Engineer: The target is an MG284/MPN403 family protein from Galactobacillus timonensis.

Target sequence: MADNKSTVKTQAEKVAEAKRDDTIMRHLGEVSRACSRNVDLANTLGPGSMIVSPQKLADDTKFIAILQRAVQDLPPKYRLIIEKEYLSISEKGWYKQYFPRSSYAKAKREAVKLVLDILHIDRF

Starting binder: GDEEIIEELDEIVKRLIKKEAEVRELLEADDPDDIEKIKELLREILDDLVEAQNLLGKMPKDNPKLASFQEFFNDIRRFFVIARSEVTRRERR

In silico complex, binder last:
Amino acid sequence: MADNKSTVKTQAEKVAEAKRDDTIMRHLGEVSRACSRNVDLANTLGPGSMIVSPQKLADDTKFIAILQRAVQDLPPKYRLIIEKEYLSISEKGWYKQYFPRSSYAKAKREAVKLVLDILHIDRF
Amino acid sequence: GDEEIIEELDEIVKRLIKKEAEVRELLEADDPDDIEKIKELLREILDDLVEAQNLLGKMPKDNPKLASFQEFFNDIRRFFVIARSEVTRRERR
Repeated sequence: MADNKSTVKTQAEKVAEAKRDDTIMRHLGEVSRACSRNVDLANTLGPGSMIVSPQKLADDTKFIAILQRAVQDLPPKYRLIIEKEYLSISEKGWYKQYFPRSSYAKAKREAVKLVLDILHIDRF
Repeated sequence: GDEEIIEELDEIVKRLIKKEAEVRELLEADDPDDIEKIKELLREILDDLVEAQNLLGKMPKDNPKLASFQEFFNDIRRFFVIARSEVTRRERR
């Protein structure tokens, strides 16, 4: 009788999951930068400028607060990765000053998984 | 070509507009009995976003509609994060 239960992921499944998580986190980074630009512009021009609707500005601010809280809850090593790799535009290879290449890919996958878990985003 | 992909993306956009509206209505009602329905709708939204991203990956990078689709899907991602956070807050009440 073949085992009808398996909890071990194949290497192909692990690669696909990591790619999906990376894509989600990169899109959240894009959203974060767009929200930050709107908030920064509103702060620069003052409360009466109305460059962005009040509701959209409130939503942008709320998104930033939620994401920042999740990032601040990360261990410092993972926080650095999320901030540099996903939330800001960093030079290629920025991580080489902080991480061996052999360990960076794993640390990055772990950091993304933890952020997505905090945000309650399904990974299937 | 591209026209078939755009039609599929337009159908996903229509689905997402309806699901976002339904989630907003249920959140506004603030009825604890709706929490599981809201979670199901949010799961469906996430599935639609995955399908949309796969389709966008098939489009030529110079297609002028790419940016507008991505902007819409990113707006939905923003909504998802806010709505999912609100659900968690209500569950803890």

Analyst: All the structures and effects on binding discussed here come from computation rather than measurement.

Engineer: The first trial puts F80→P in the binder's third helix. What happens?

Analyst: It is predicted to impair binding severely. The phenylalanine rests against target I121, while proline finds no lasting partner. Proline also lacks a backbone amide hydrogen, so it may distort the helix. New contacts from the binder's second helix to target R20 and I24 do not compensate, and the starting design remains the parent.

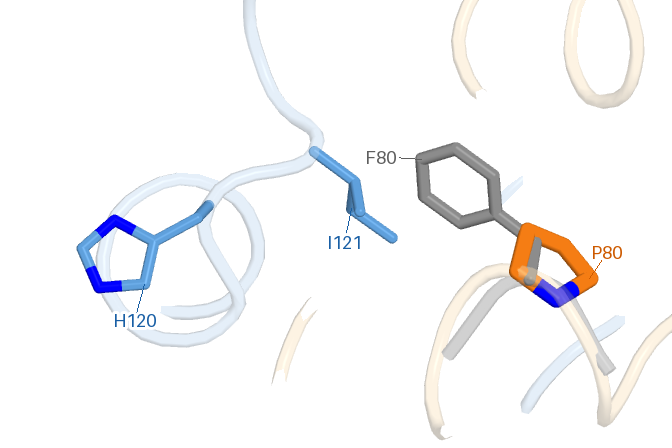
F80→P near target H120 and I121, with the old side chain in gray, the new one in orange and target residues in blue. Each close-up shows one of several predicted models, with close polar atoms joined by dashes; some don't hold up in repeat predictions, and the text doesn't count them.

Engineer: What about F80→V together with I82→N, in the same helix?

Analyst: The pair is expected to reduce affinity greatly. Valine only grazes target I121. Binder I82 lay against target D59, K62 and F63; asparagine stays in that patch, reaches I66 and hydrogen-bonds to the backbone of D59 and F63. Lost nonpolar surface could matter at either position, but the effects cannot be separated. Neither mutation is kept.

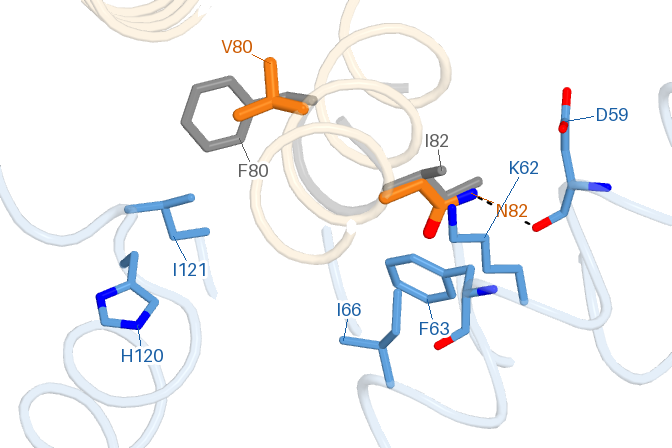
I82→N and F80→V with target D59, K62, F63, I66, H120 and I121.

Engineer: How do Q70→Y and R84→H fare, also on the third helix?

Analyst: They are predicted to destabilize the complex strongly, so the parent stays. Originally, binder Q70 brushes target H27 and E30, and binder R84 leans on target H120. The mutant cannot be placed reliably on the target, which leaves no contacts to show which mutation is responsible.

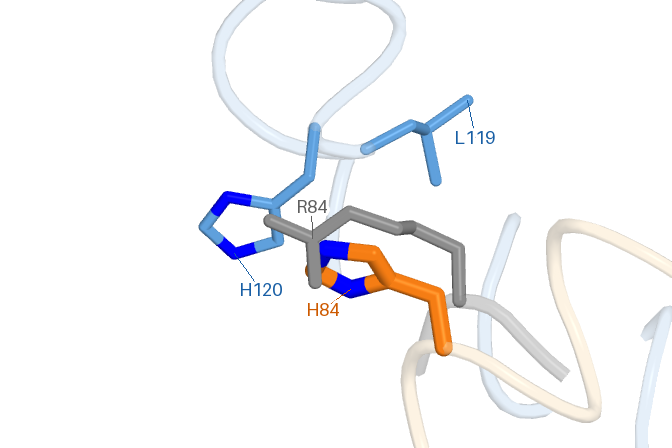
R84→H beside target L119 and H120.

Engineer: And I82→Q by itself?

Analyst: That alone is expected to reduce affinity sharply, and it is dropped. The bound arrangement becomes uncertain. Isoleucine offers a branched hydrocarbon surface to target F63 and the carbon portions of D59 and K62, and a polar amide is probably a poor substitute there.

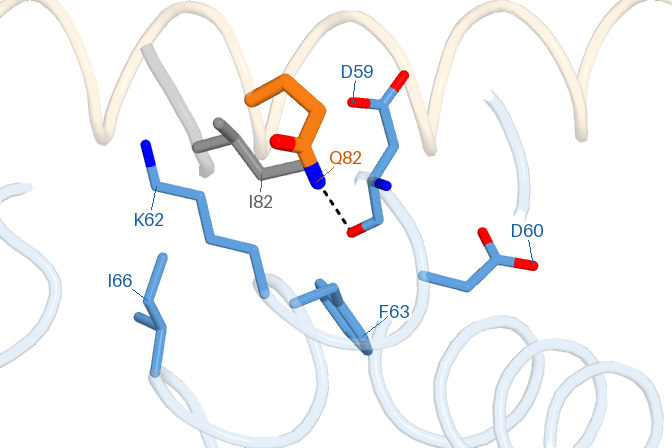
I82→Q among target D59, D60, K62, F63 and I66.

Engineer: What follows from R78→F with R84→E, both in the third helix?

Analyst: Together they are predicted to impair binding heavily, and both are discarded. Binder R78 stretches across target V31, C35, D59 and F63 and forms a salt bridge with D60, which phenylalanine cannot do. Glutamate shortens the side chain beside target H120 and reverses its charge. With no dependable model of the mutant complex, these remain possible causes only.

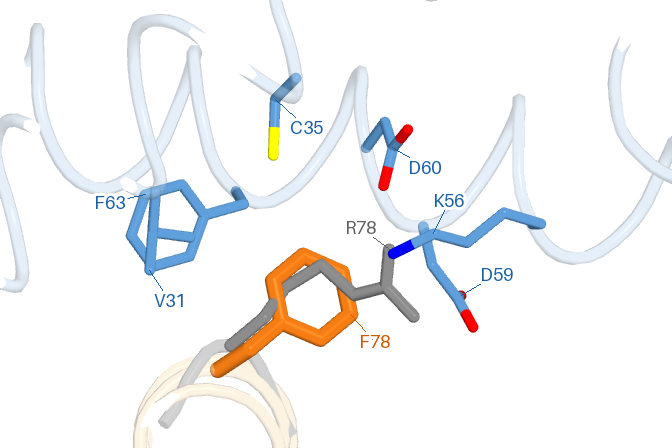
R78→F with target V31, C35, K56, D59, D60 and F63.

Engineer: Suppose the only mutation is R78→Y.

Analyst: It is predicted to destabilize the complex substantially, so arginine stays. Tyrosine covers the same four target residues and hydrogen-bonds to K56 and D60, but the salt bridge disappears, and binder Q53 loses its hold on target H27. I infer that pairing with D60 is worth more than relieving the repulsion between arginine and target K56.

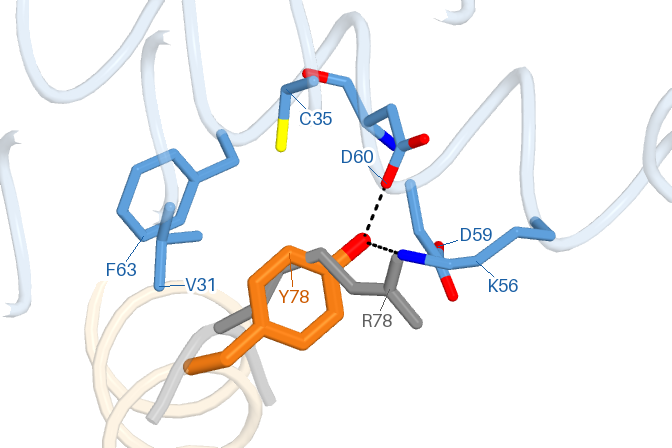
R78→Y surrounded by target V31, C35, K56, D59, D60 and F63.

Engineer: The next trial combines I82→K and S85→L, about a helical turn apart.

Analyst: These are expected to reduce affinity by a wide margin, and the parent is unchanged. No trustworthy bound structure emerges. Lysine would replace the isoleucine's nonpolar surface with a positive charge near target K62, while leucine might crowd the spot where serine meets target I66. Leucine's own effect is unknown.

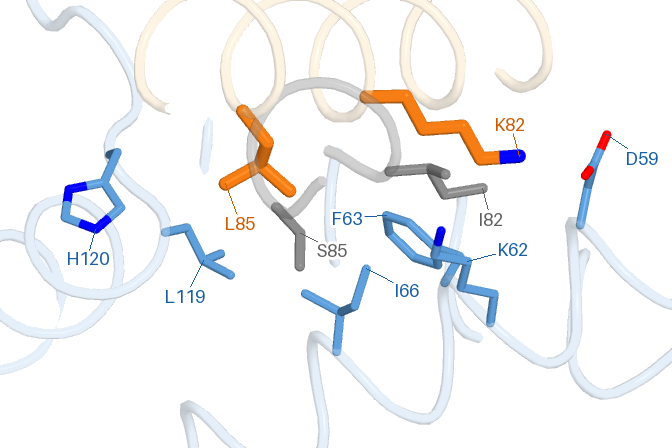
I82→K and S85→L with target D59, K62, F63, I66, L119 and H120.

Engineer: In the second helix, what do R43→K and Q53→M do?

Analyst: They are predicted to improve binding, and both enter the parent. Binder position 43 has no consistent target contact before or after. Binder Q53 touched and hydrogen-bonded to target H27, whereas methionine lies against R20, T23 and I24. Binder F80 and R84 also gain interactions with target H120. Methionine's flexible, nonpolar chain plausibly suits that surface, though the credit belongs to the pair.

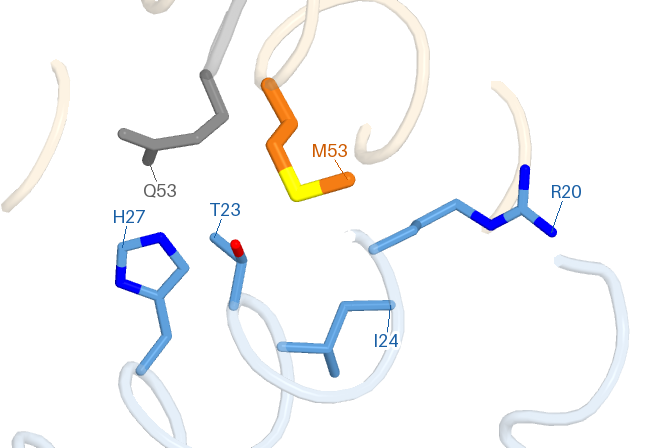
Q53→M alongside target R20, T23, I24 and H27.

Engineer: What about V13→R in the first helix?

Analyst: This mutation is expected to enhance affinity and is carried forward. Neither valine nor arginine makes a persistent contact with the target, so the contacts do not explain the gain.

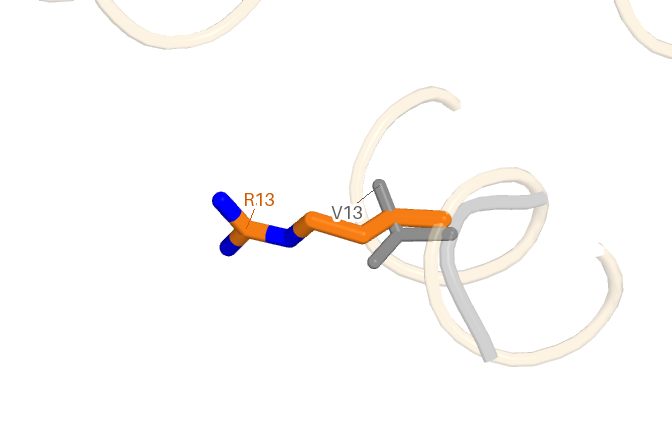
V13→R, with no target residue near enough to be drawn.

Engineer: How does Q70→M compare with that parent?

Analyst: It is predicted to impair binding, so glutamine is retained. Glutamine only skims target H27 and E30, and methionine settles more fully against H27. Closer contact evidently is not enough; a small polar group may be more comfortable at this edge, near the charged E30.

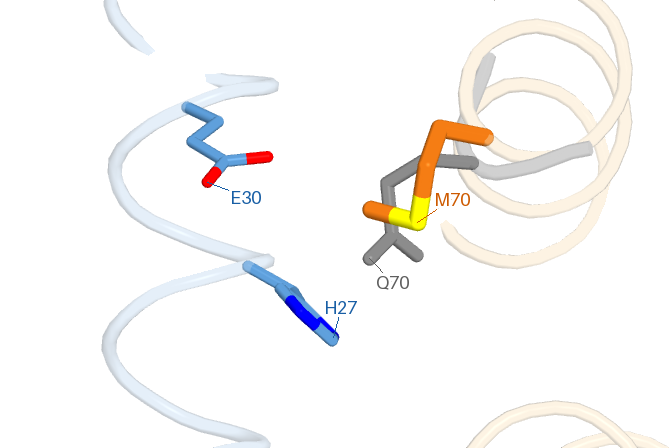
Q70→M next to target H27 and E30.

Engineer: And F80→L with R84→K?

Analyst: That combination is predicted to destabilize the complex greatly and is set aside. Binder F80 contacts target H120 and I121, but leucine exchanges both for F124. Lysine keeps the arginine's contact with target H120 and adds F124. Although new contacts appear elsewhere, preserving hydrophobicity and charge seems insufficient. The aromatic ring, the arginine's broad hydrogen-bonding tip, or both may matter.

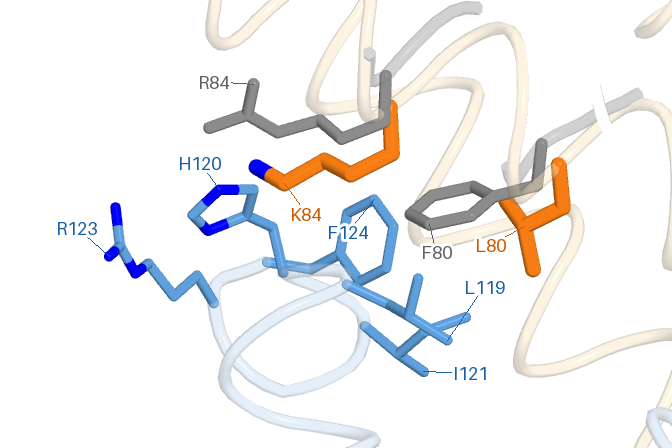
R84→K and F80→L with target L119, H120, I121, R123 and F124.

Engineer: What does R77→M do in the third helix?

Analyst: It is predicted to stabilize the complex, and it joins the parent. Arginine rested only on target H27, while methionine also reaches L28 and V31, a nonpolar patch that probably prefers an uncharged partner. The second helix adjusts too: binder L46 moves from target I121 to I24, and binder D47 and V50 engage target R20, the former through a salt bridge. The gain comes despite binder N74 losing its hydrogen bond to target E30.

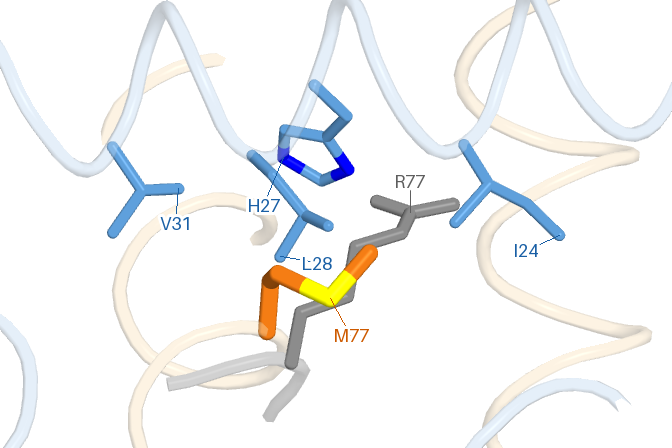
R77→M with target I24, H27, L28 and V31.

Engineer: Take N54→H in the second helix and F73→Y in the third.

Analyst: Affinity is expected to stay about the same, and neither is adopted. Histidine preserves the asparagine's hydrogen bond to target T23. Binder F73 hydrogen-bonds through its backbone to target H27, which tyrosine only brushes, while binder M53 regains contact with target T23. These small shifts may offset each other.

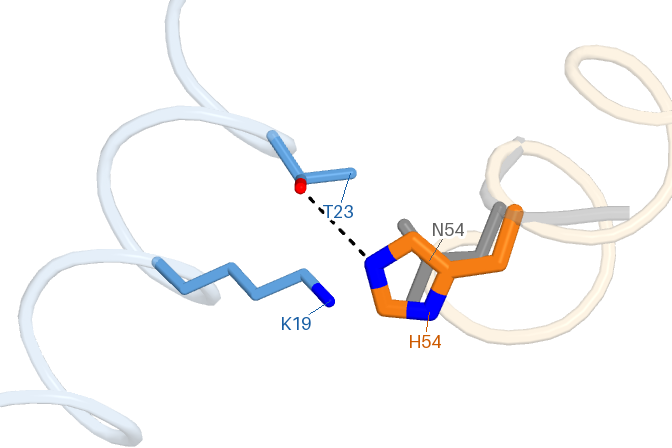
N54→H near target K19 and T23.

Engineer: What does R78→Y do in the current parent?

Analyst: It is expected to reduce affinity, though less drastically than before, and is rejected. Tyrosine maintains contact with target C35, D59 and F63 and hydrogen-bonds to the backbone of D59 and D60. The salt bridge is lost, as is binder I82's contact with target D59. Losses in two backgrounds support the inference that charge matters here.

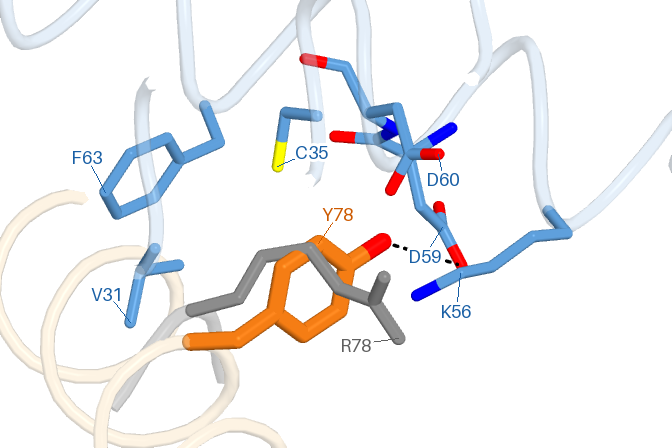
R78→Y beside target V31, C35, K56, D59, D60 and F63.

Engineer: How about K39→P in the second helix?

Analyst: Predicted binding is essentially unchanged, so lysine stays. Both residues make only glancing contact with target F124. Proline may be tolerated because this position lies at the fringe of the interface and early in its helix, unlike binder position 80.

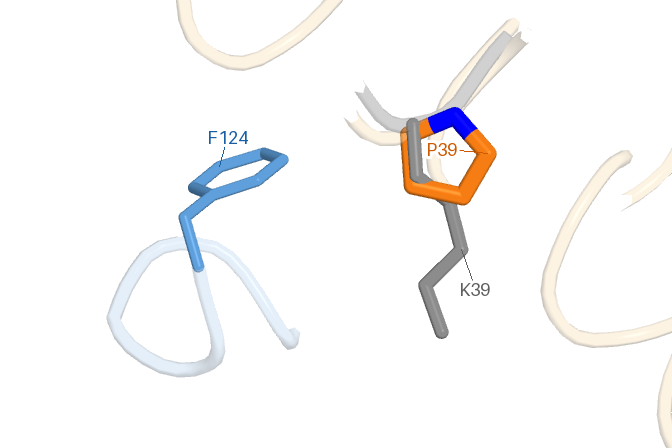
K39→P near target F124.

Engineer: And K39→I paired with R92→H, near the binder's C-terminus?

Analyst: The complex is predicted to be about as stable as before, and the parent stands. Isoleucine, like lysine, scarcely reaches target F124, and histidine gives up the arginine's faint contact with target H120. Binder L46 picks up target I121 without evident benefit. Both mutated positions appear peripheral.

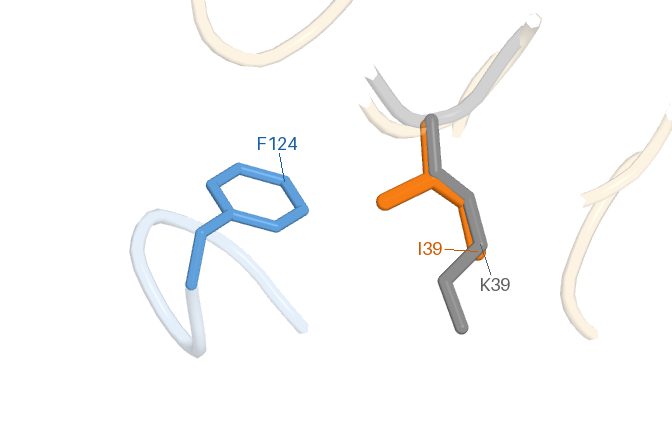
K39→I beside target F124.

Engineer: What comes of L42→I in the second helix?

Analyst: It is expected to leave affinity much as it is, and leucine is kept. Both isomers sit against target F124, suggesting that this aromatic ring accepts either shape of hydrocarbon side chain.

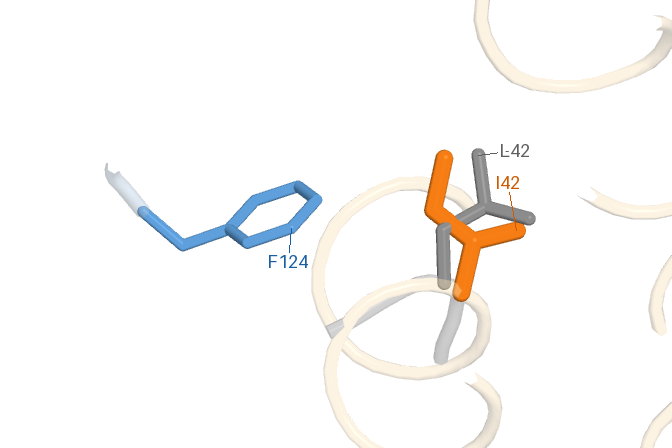
L42→I with target F124.

Engineer: What about F73→Y on its own?

Analyst: No appreciable change in binding is predicted, so it is not taken up. As in the paired trial, the backbone hydrogen bond to target H27 gives way to a light touch, and binder M53 adds contact with target T23. The extra hydroxyl seems to offer little.

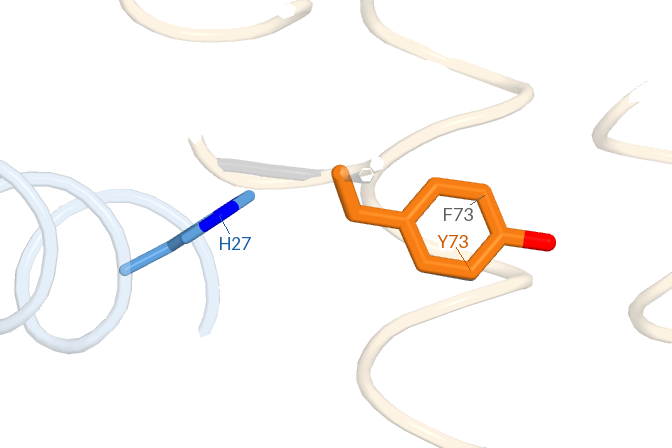
F73→Y next to target H27.

Engineer: Which design comes out best overall?

Analyst: The one carrying V13→R, R43→K, Q53→M and R77→M. Together these are predicted to improve binding greatly over the start, and the interface is modelled with confidence. In this model, binder K43 reaches target F124 and binder M53 rests on target H27, so their partners differ from those seen when they were introduced.

Final binder: GDEEIIEELDEIRKRLIKKEAEVRELLEADDPDDIEKIKELLKEILDDLVEAMNLLGKMPKDNPKLASFQEFFNDIMRFFVIARSEVTRRERR

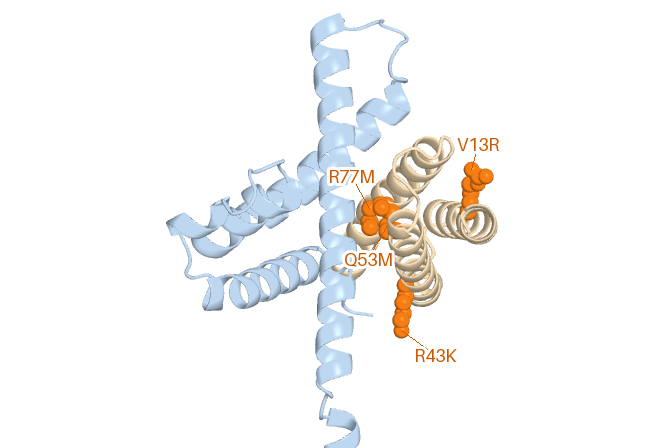
The whole final complex, with the target in pale blue, the binder in pale orange and side chains that differ from the start as orange spheres.

Engineer: So what does this target want from a binder?

Analyst: The predictions favor an interface carried mainly by the binder's third helix. They prefer methionine at 77 against target H27, L28 and V31, arginine at 78 to pair with target D60, and nonpolar isoleucine at 82 beside target D59 and K62. Binder V81 covers target F63 and I66, although it is never varied. Phenylalanine at 80 and arginine at 84 are favored against target H120, I121 and F124, with the evidence for 84 coming only from paired mutations.

On the second helix, the favored design has nonpolar residues at 42, 46, 50 and 53, aspartate at 47 for target R20, and a hydrogen-bonding side chain at 54 for target T23. Arginine at binder position 13 is also preferred, for unclear reasons, while 39, 73 and 92 tolerate the substitutions tried. The predictions argue against proline at 80, polar or charged residues at 82, aromatic replacements at 78 and methionine at 70, even where these make new contacts.